Scientist: The target is the bacterial protein MepB: MEELNTIIMFKELENNITEFKVTNLYKDNWNDEYEALNLSVNDKSAKSRLAKKTPKKKGYFLTLWQKDQENNNTPYNYSEFKDLLIVNILDENHKGQFVFPKEVLAERSILRTNEYNGKMAFRVYPTWEDNLNVSATKAQRWQSRYFHDLTHVRDLKKIKSLYFDN

The starting nanobody, numbered sequentially along its chain, is: QVQLVETGGGLVQPGGSLRLSCAASGFTFSSHVMGWARQVPGKGLEWVSYIFSDGLTVYQDSVKGRFTISRDNAKSTVYLQMNSLKPEDTAVYYCATIEVNYRRTTAKASWGQGTQVTVSS

The two are predicted to dock like this:
Amino acid sequence: MEELNTIIMFKELENNITEFKVTNLYKDNWNDEYEALNLSVNDKSAKSRLAKKTPKKKGYFLTLWQKDQENNNTPYNYSEFKDLLIVNILDENHKGQFVFPKEVLAERSILRTNEYNGKMAFRVYPTWEDNLNVSATKAQRWQSRYFHDLTHVRDLKKIKSLYFDN
Amino acid sequence: QVQLVETGGGLVQPGGSLRLSCAASGFTFSSHVMGWARQVPGKGLEWVSYIFSDGLTVYQDSVKGRFTISRDNAKSTVYLQMNSLKPEDTAVYYCATIEVNYRRTTAKASWGQGTQVTVSS
């Protein structure tokens, strides 16, 4: 079943964290290969993706595009974006989640602003990725602030900080 | 043995309504995720809606606002209220029960036999 992996990950958090409440959960219009969803966590609105490992490259890939009136793919605009982008990781050996505030996405030129065109796709590097080149190391460094590892145990303090203290 | 029996399908005009029911047995109904999927002619199976044991609902975008999933744990029954039906909703609708392992992040579905919904003038 499509999108169910991501929904199960959110439900596990809800089951284990009293303050974590998922509402308004529905399929997003585009980016179907990445379990694209919209949801709310308490009072924060979010888009969700399940990023994919790709051959020959470190890290995990996701798309984040919309259609314009001419049916062309285009980046999302900062001014209309949800509060958060949640990037889920699930593979054979690892499970984790990035929780990006939209302000961070704009600062990193992922969302379109007056200064930048934005991006339609990008890579994320969980803390378990090693032997990264210079560019990927820089990406992992800023992304690590927004990452929590779910492989074995949950860092409840960090999870609450990412979702609720922003 | 898991058993799921769908009823309530039929022929309806565009704009009409139908209510599907799925009677379940052979498992602990109240602990399972329940759902509906559909097989549209010439297309693959697509999910329509899920309802979790705590009542959280999830809808496919094309049916959100028109369809309502609900469950009655005392009767081991899940429902799909379908309003404002369109010709593109024509499909075989299947009830599913989903056994979820939250720690492994895995799911296994068992299916009913399906019920035909036809939306046509």

All structures and binding effects here are computed predictions, not experimental measurements.

What does V58Y do?

Colleague: The binder's Val58, in CDR2, rests against target Ile7 and Leu25. With tyrosine, predicted affinity increases, and this variant becomes the parent sequence. The ring also reaches target Tyr26, Lys27, Leu37 and Glu3, taking over a hydrogen bond to Glu3 from binder Trp47. It probably fills space that valine leaves open.

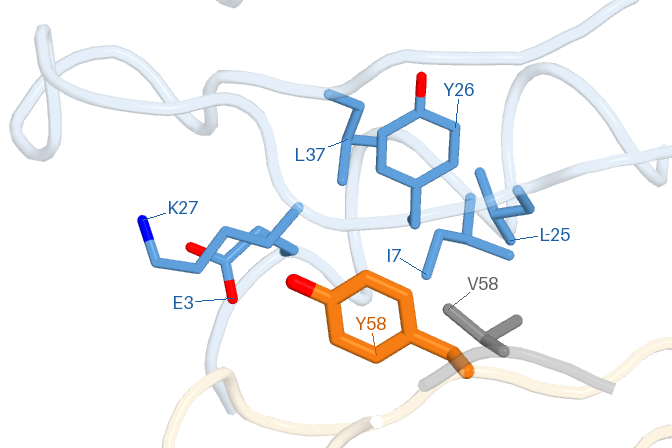
V58Y beside target Glu3, Ile7, Leu25, Tyr26, Lys27 and Leu37, with the old side chain gray, the new one orange and target residues blue. Only one of the repeated predictions is pictured each time, with dashes for its possible hydrogen bonds; the discussion ignores those that don't recur across predictions.

Scientist: And Y102F, in CDR3?

Colleague: Tyr102 lies against target Ile8, Lys11 and Glu12. The variant is far inferior by the score. Phenylalanine keeps the first two contacts but loses Glu12, suggesting that the hydroxyl suits this charged patch.

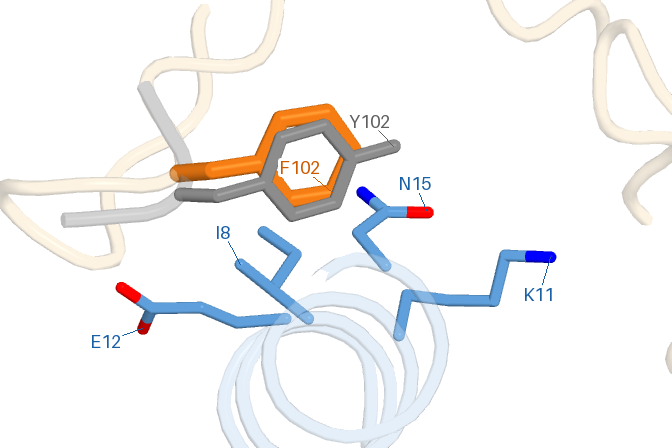
Y102F with target Ile8, Lys11, Glu12 and Asn15.

Scientist: What about Y50H?

Colleague: Tyr50, in CDR2, touches target Leu4 and hydrogen-bonds to the backbone of target Glu2. Histidine makes the nanobody much less likely to bind, by the model. No reliable pose emerges; a more polar ring may be a poor neighbor for leucine.

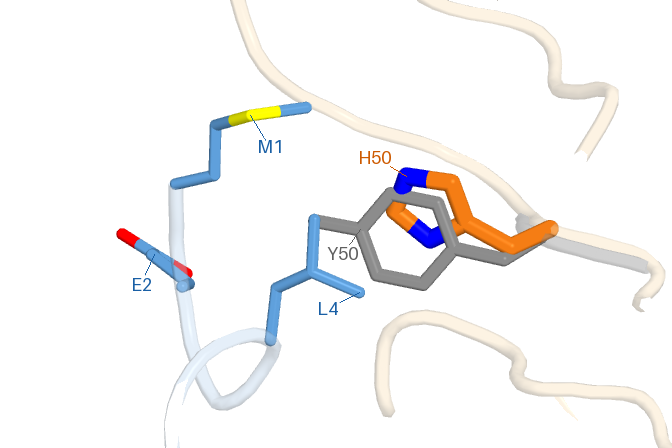
Y50H laid onto the parent's pose, near target Met1, Glu2 and Leu4.

Scientist: How does F52Y fare?

Colleague: Phe52, also in CDR2, contacts target Ile7 and Lys11. The variant underperforms badly in silico, and its placement is uncertain. Perhaps the added hydroxyl has no room or bonding partner there.

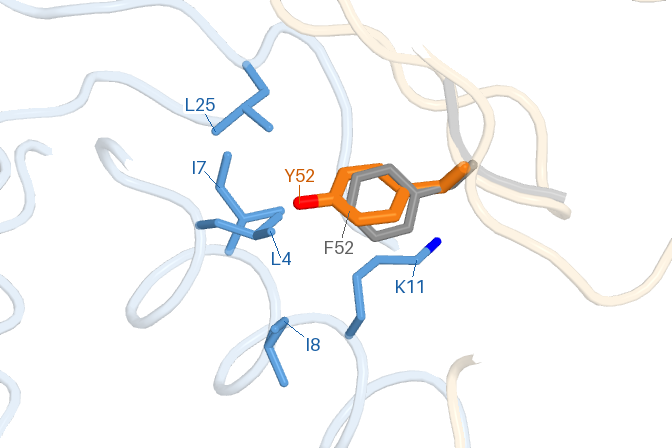
F52Y superimposed on the parent's pose, with target Leu4, Ile7, Ile8, Lys11 and Leu25.

Scientist: What happens with V100M?

Colleague: Val100, in CDR3, sits against target Ile8. Predicted affinity decreases. Methionine additionally reaches target Leu4, but binder Arg103 loses its backbone hydrogen bond to target Lys95, and binder Tyr58 no longer packs against target Glu3. The longer chain may nudge its neighbors out of place.

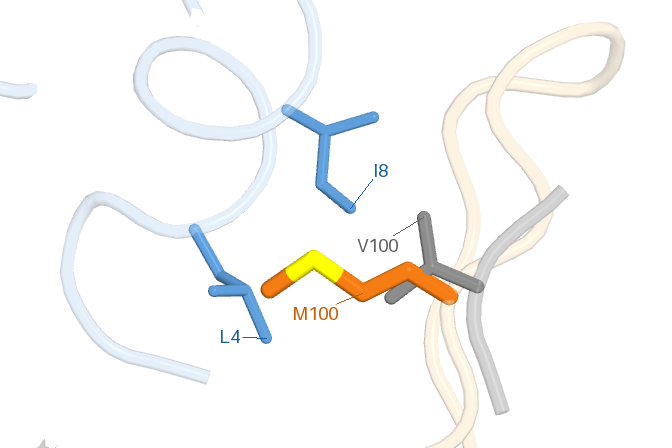
V100M with target Leu4 and Ile8.

Scientist: And Y50D?

Colleague: This replaces the tyrosine contacting target Glu2 and Leu4. It is far inferior by the score, with no dependable pose. Aspartate plausibly puts negative charge too near Glu2 while offering Leu4 little nonpolar surface.

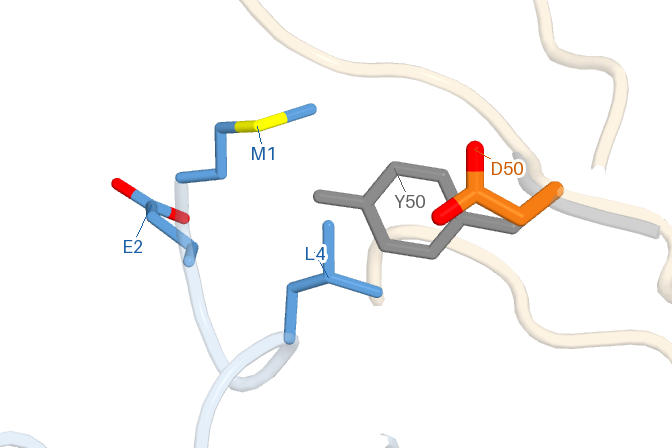
Y50D laid onto the parent's pose, beside target Met1, Glu2 and Leu4.

Scientist: What about the longer acid, Y50E?

Colleague: Starting from the same tyrosine contacts, predicted affinity decreases sharply. The model again cannot settle on a pose, so extra reach apparently does not offset the charge.

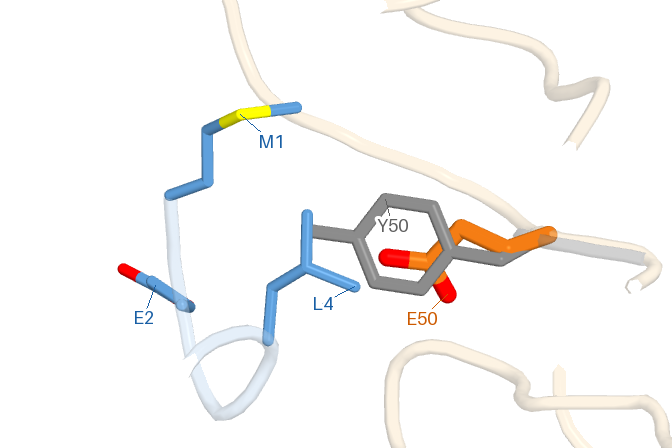
Y50E superimposed on the parent's pose, with target Met1, Glu2 and Leu4.

Scientist: What does T57I do?

Colleague: Thr57, in CDR2, only grazes target Leu25. The variant underperforms in silico. Isoleucine makes the same marginal contact, so the contacts do not explain the decline.

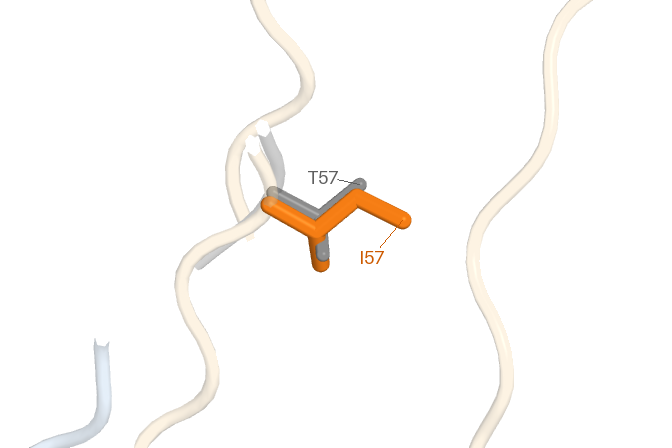
T57I, with no target residue close enough to be drawn.

Scientist: How about N101S together with R103K?

Colleague: In CDR3, Asn101 brushes target Ile8, and Arg103 makes a backbone hydrogen bond to target Lys95. The pair is much less likely to bind, by the model, and yields no trustworthy pose. The loop's shape may change, but neither mutation can be singled out.

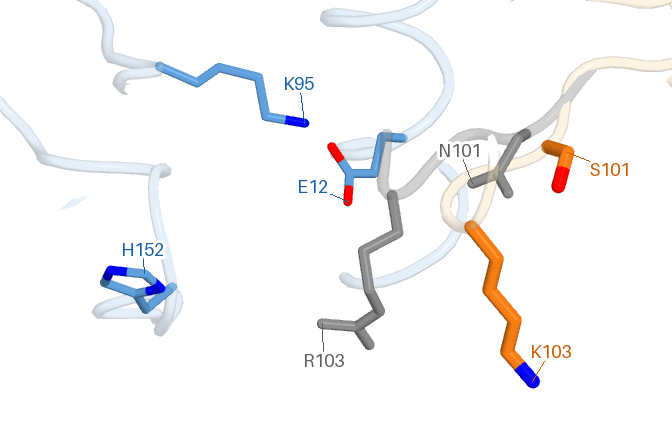
N101S and R103K laid onto the parent's pose, with target Glu12, Lys95 and His152.

Scientist: And L56P with N101V?

Colleague: Leu56, in CDR2, lies against target Lys11, Val22 and Leu25, while Asn101 has only that light contact with target Ile8. Predicted affinity decreases steeply, and the pose is unresolved. Proline could distort CDR2 and give up leucine's packing, though valine may also contribute.

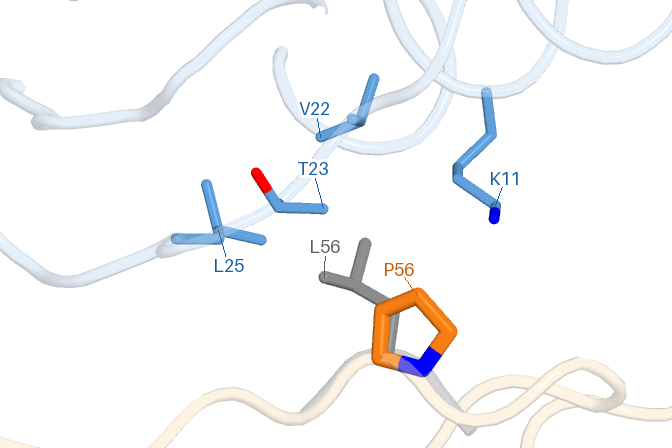
L56P superimposed on the parent's pose, with target Lys11, Val22, Thr23 and Leu25.

Scientist: What does Y58N do?

Colleague: Tyr58 hydrogen-bonds to target Glu3 and spreads across Ile7, Leu25, Tyr26, Lys27 and Leu37. The variant falls far below the parent sequence by the score. It has no convincing pose; asparagine is probably too small and polar to cover that surface.

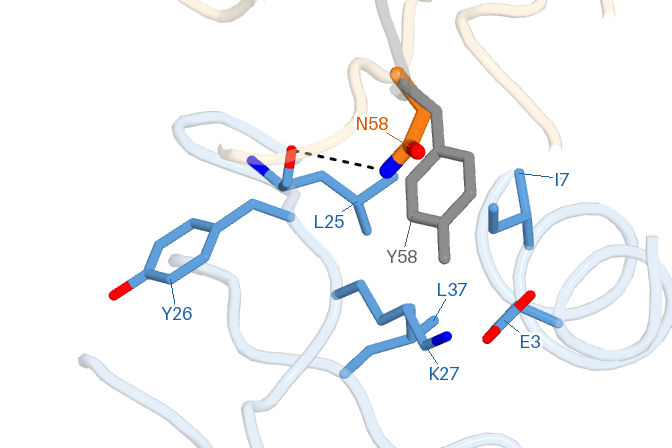
Y58N with target Glu3, Ile7, Leu25, Tyr26, Lys27 and Leu37.

Scientist: What about F52W?

Colleague: This replaces the ring against target Ile7 and Lys11, and the variant underperforms heavily in silico. The nanobody adopts a different pose, with tryptophan against target Glu12, Asn16, Ile17 and Arg154. As with tyrosine, the original site seems unable to accommodate something larger than phenylalanine.

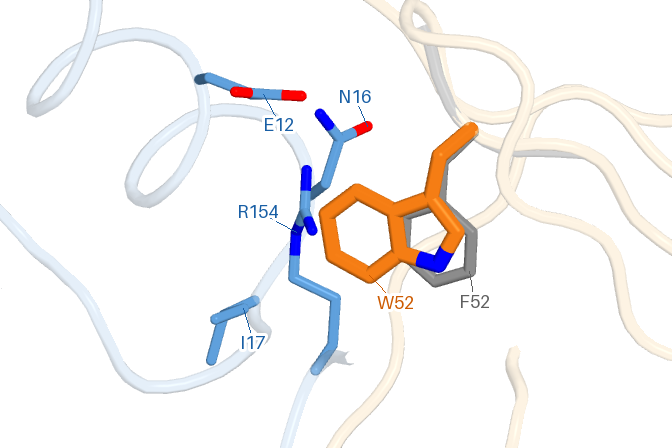
F52W with the parent laid onto the new pose, near target Glu12, Asn16, Ile17 and Arg154.

Scientist: And Y50L?

Colleague: That removes tyrosine's hydrogen bond to target Glu2 and its ring against Leu4. The variant is more likely to bind, by the model, and becomes the parent sequence.

Leucine only skims target Leu4 and Ile7, but the surroundings shift. Binder Leu45 gains contact with target Met1 as binder Ile98 loses it, binder Trp47 meets target Leu4, and binder Tyr59 forms a backbone-to-backbone hydrogen bond with target Lys27. A smaller nonpolar residue may let the surfaces settle together, without the polarity of histidine or the acids.

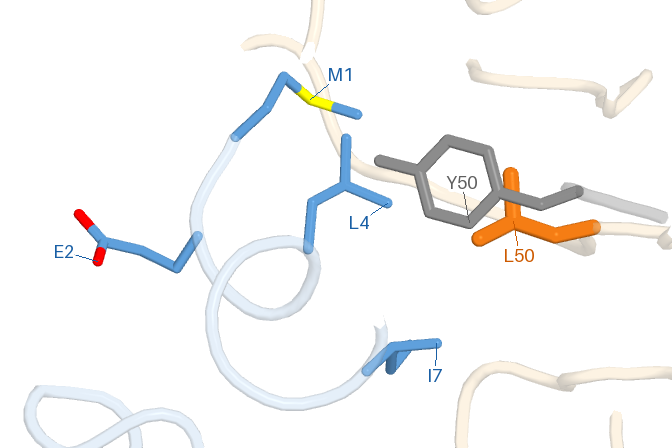
Y50L with target Met1, Glu2, Leu4 and Ile7.

Scientist: What happens with H32R plus L50I?

Colleague: His32, in CDR1, has no stable target contact, and Leu50 lightly touches target Leu4 and Ile7. Predicted affinity increases, so both mutations enter the parent sequence. Ile50 packs more fully against Leu4, while Arg32 makes no lasting contact. Isoleucine's branching may fit better, but the two effects cannot be separated.

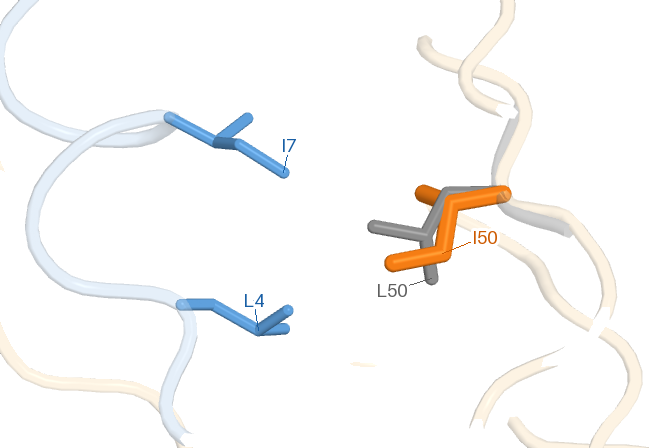
L50I with target Leu4 and Ile7.

Scientist: How about F52V with Y58M?

Colleague: Phe52 contacts target Ile7 and Lys11, and Tyr58 now covers target Ile7, Leu25, Tyr26 and Lys27. The variant is far inferior by the score. Val52 hardly reaches its partners, Met58 misses Lys27, and binder Ile50 loses target Leu4, although binder Arg103 regains its backbone bond to target Lys95. Removing both rings probably loosens the packing, with each mutation's share unknown.

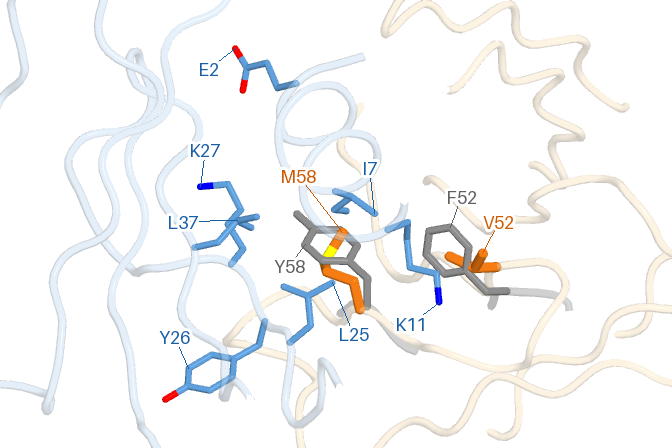
F52V and Y58M with target Glu2, Ile7, Lys11, Leu25, Tyr26, Lys27 and Leu37.

Scientist: And Y102T?

Colleague: Tyr102 still spans target Ile8, Lys11 and Glu12. With threonine, predicted affinity decreases greatly. The shorter side chain retains Ile8 and Glu12 but loses Lys11. Taken with phenylalanine, this suggests that covering all three needs both the ring and its hydroxyl.

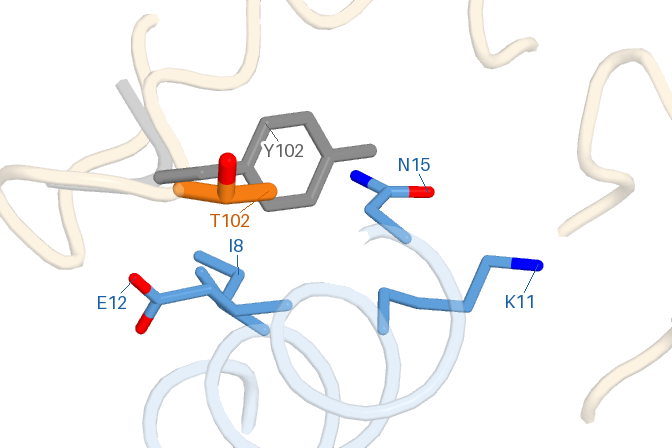
Y102T with target Ile8, Lys11, Glu12 and Asn15.

Scientist: Which design comes out best overall?

Colleague: The one carrying H32R, Y50I and V58Y. It far outperforms the starting nanobody in silico, and its interface is predicted with confidence. Its sequence is: QVQLVETGGGLVQPGGSLRLSCAASGFTFSSRVMGWARQVPGKGLEWVSIIFSDGLTYYQDSVKGRFTISRDNAKSTVYLQMNSLKPEDTAVYYCATIEVNYRRTTAKASWGQGTQVTVSS

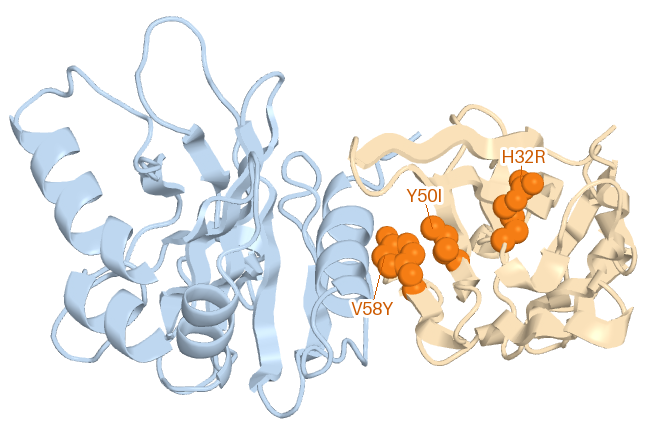
The final complex, with the target pale blue, the binder pale orange and side chains that differ from the start as orange spheres.

Scientist: So what does this target want from a binder?

Colleague: The predictions favor close, largely nonpolar coverage of its N-terminal helix and nearby loops. In the binder's CDR2, that means a branched aliphatic residue at 50 beside target Leu4, phenylalanine at 52 against Ile7 and Lys11, and tyrosine at 58 reaching from Ile7 to Lys27. In CDR3, they favor compact valine at 100 against target Ile8, and tyrosine at 102 across Ile8, Lys11 and Glu12.

Other modelled contacts, not tested individually, support these. Binder Leu45, Trp47 and Trp111 surround target Met1, binder Asp54 forms a salt bridge with target Lys11, and binder Leu56 covers target Val22 and Leu25. Binder Tyr59 and Thr105 hydrogen-bond to target Lys27 and Lys95, respectively.

The predictions disfavor acids or histidine at binder position 50, larger rings at 52, isoleucine at 57, a small polar residue at 58, methionine at 100, and losing either the ring or the hydroxyl at 102.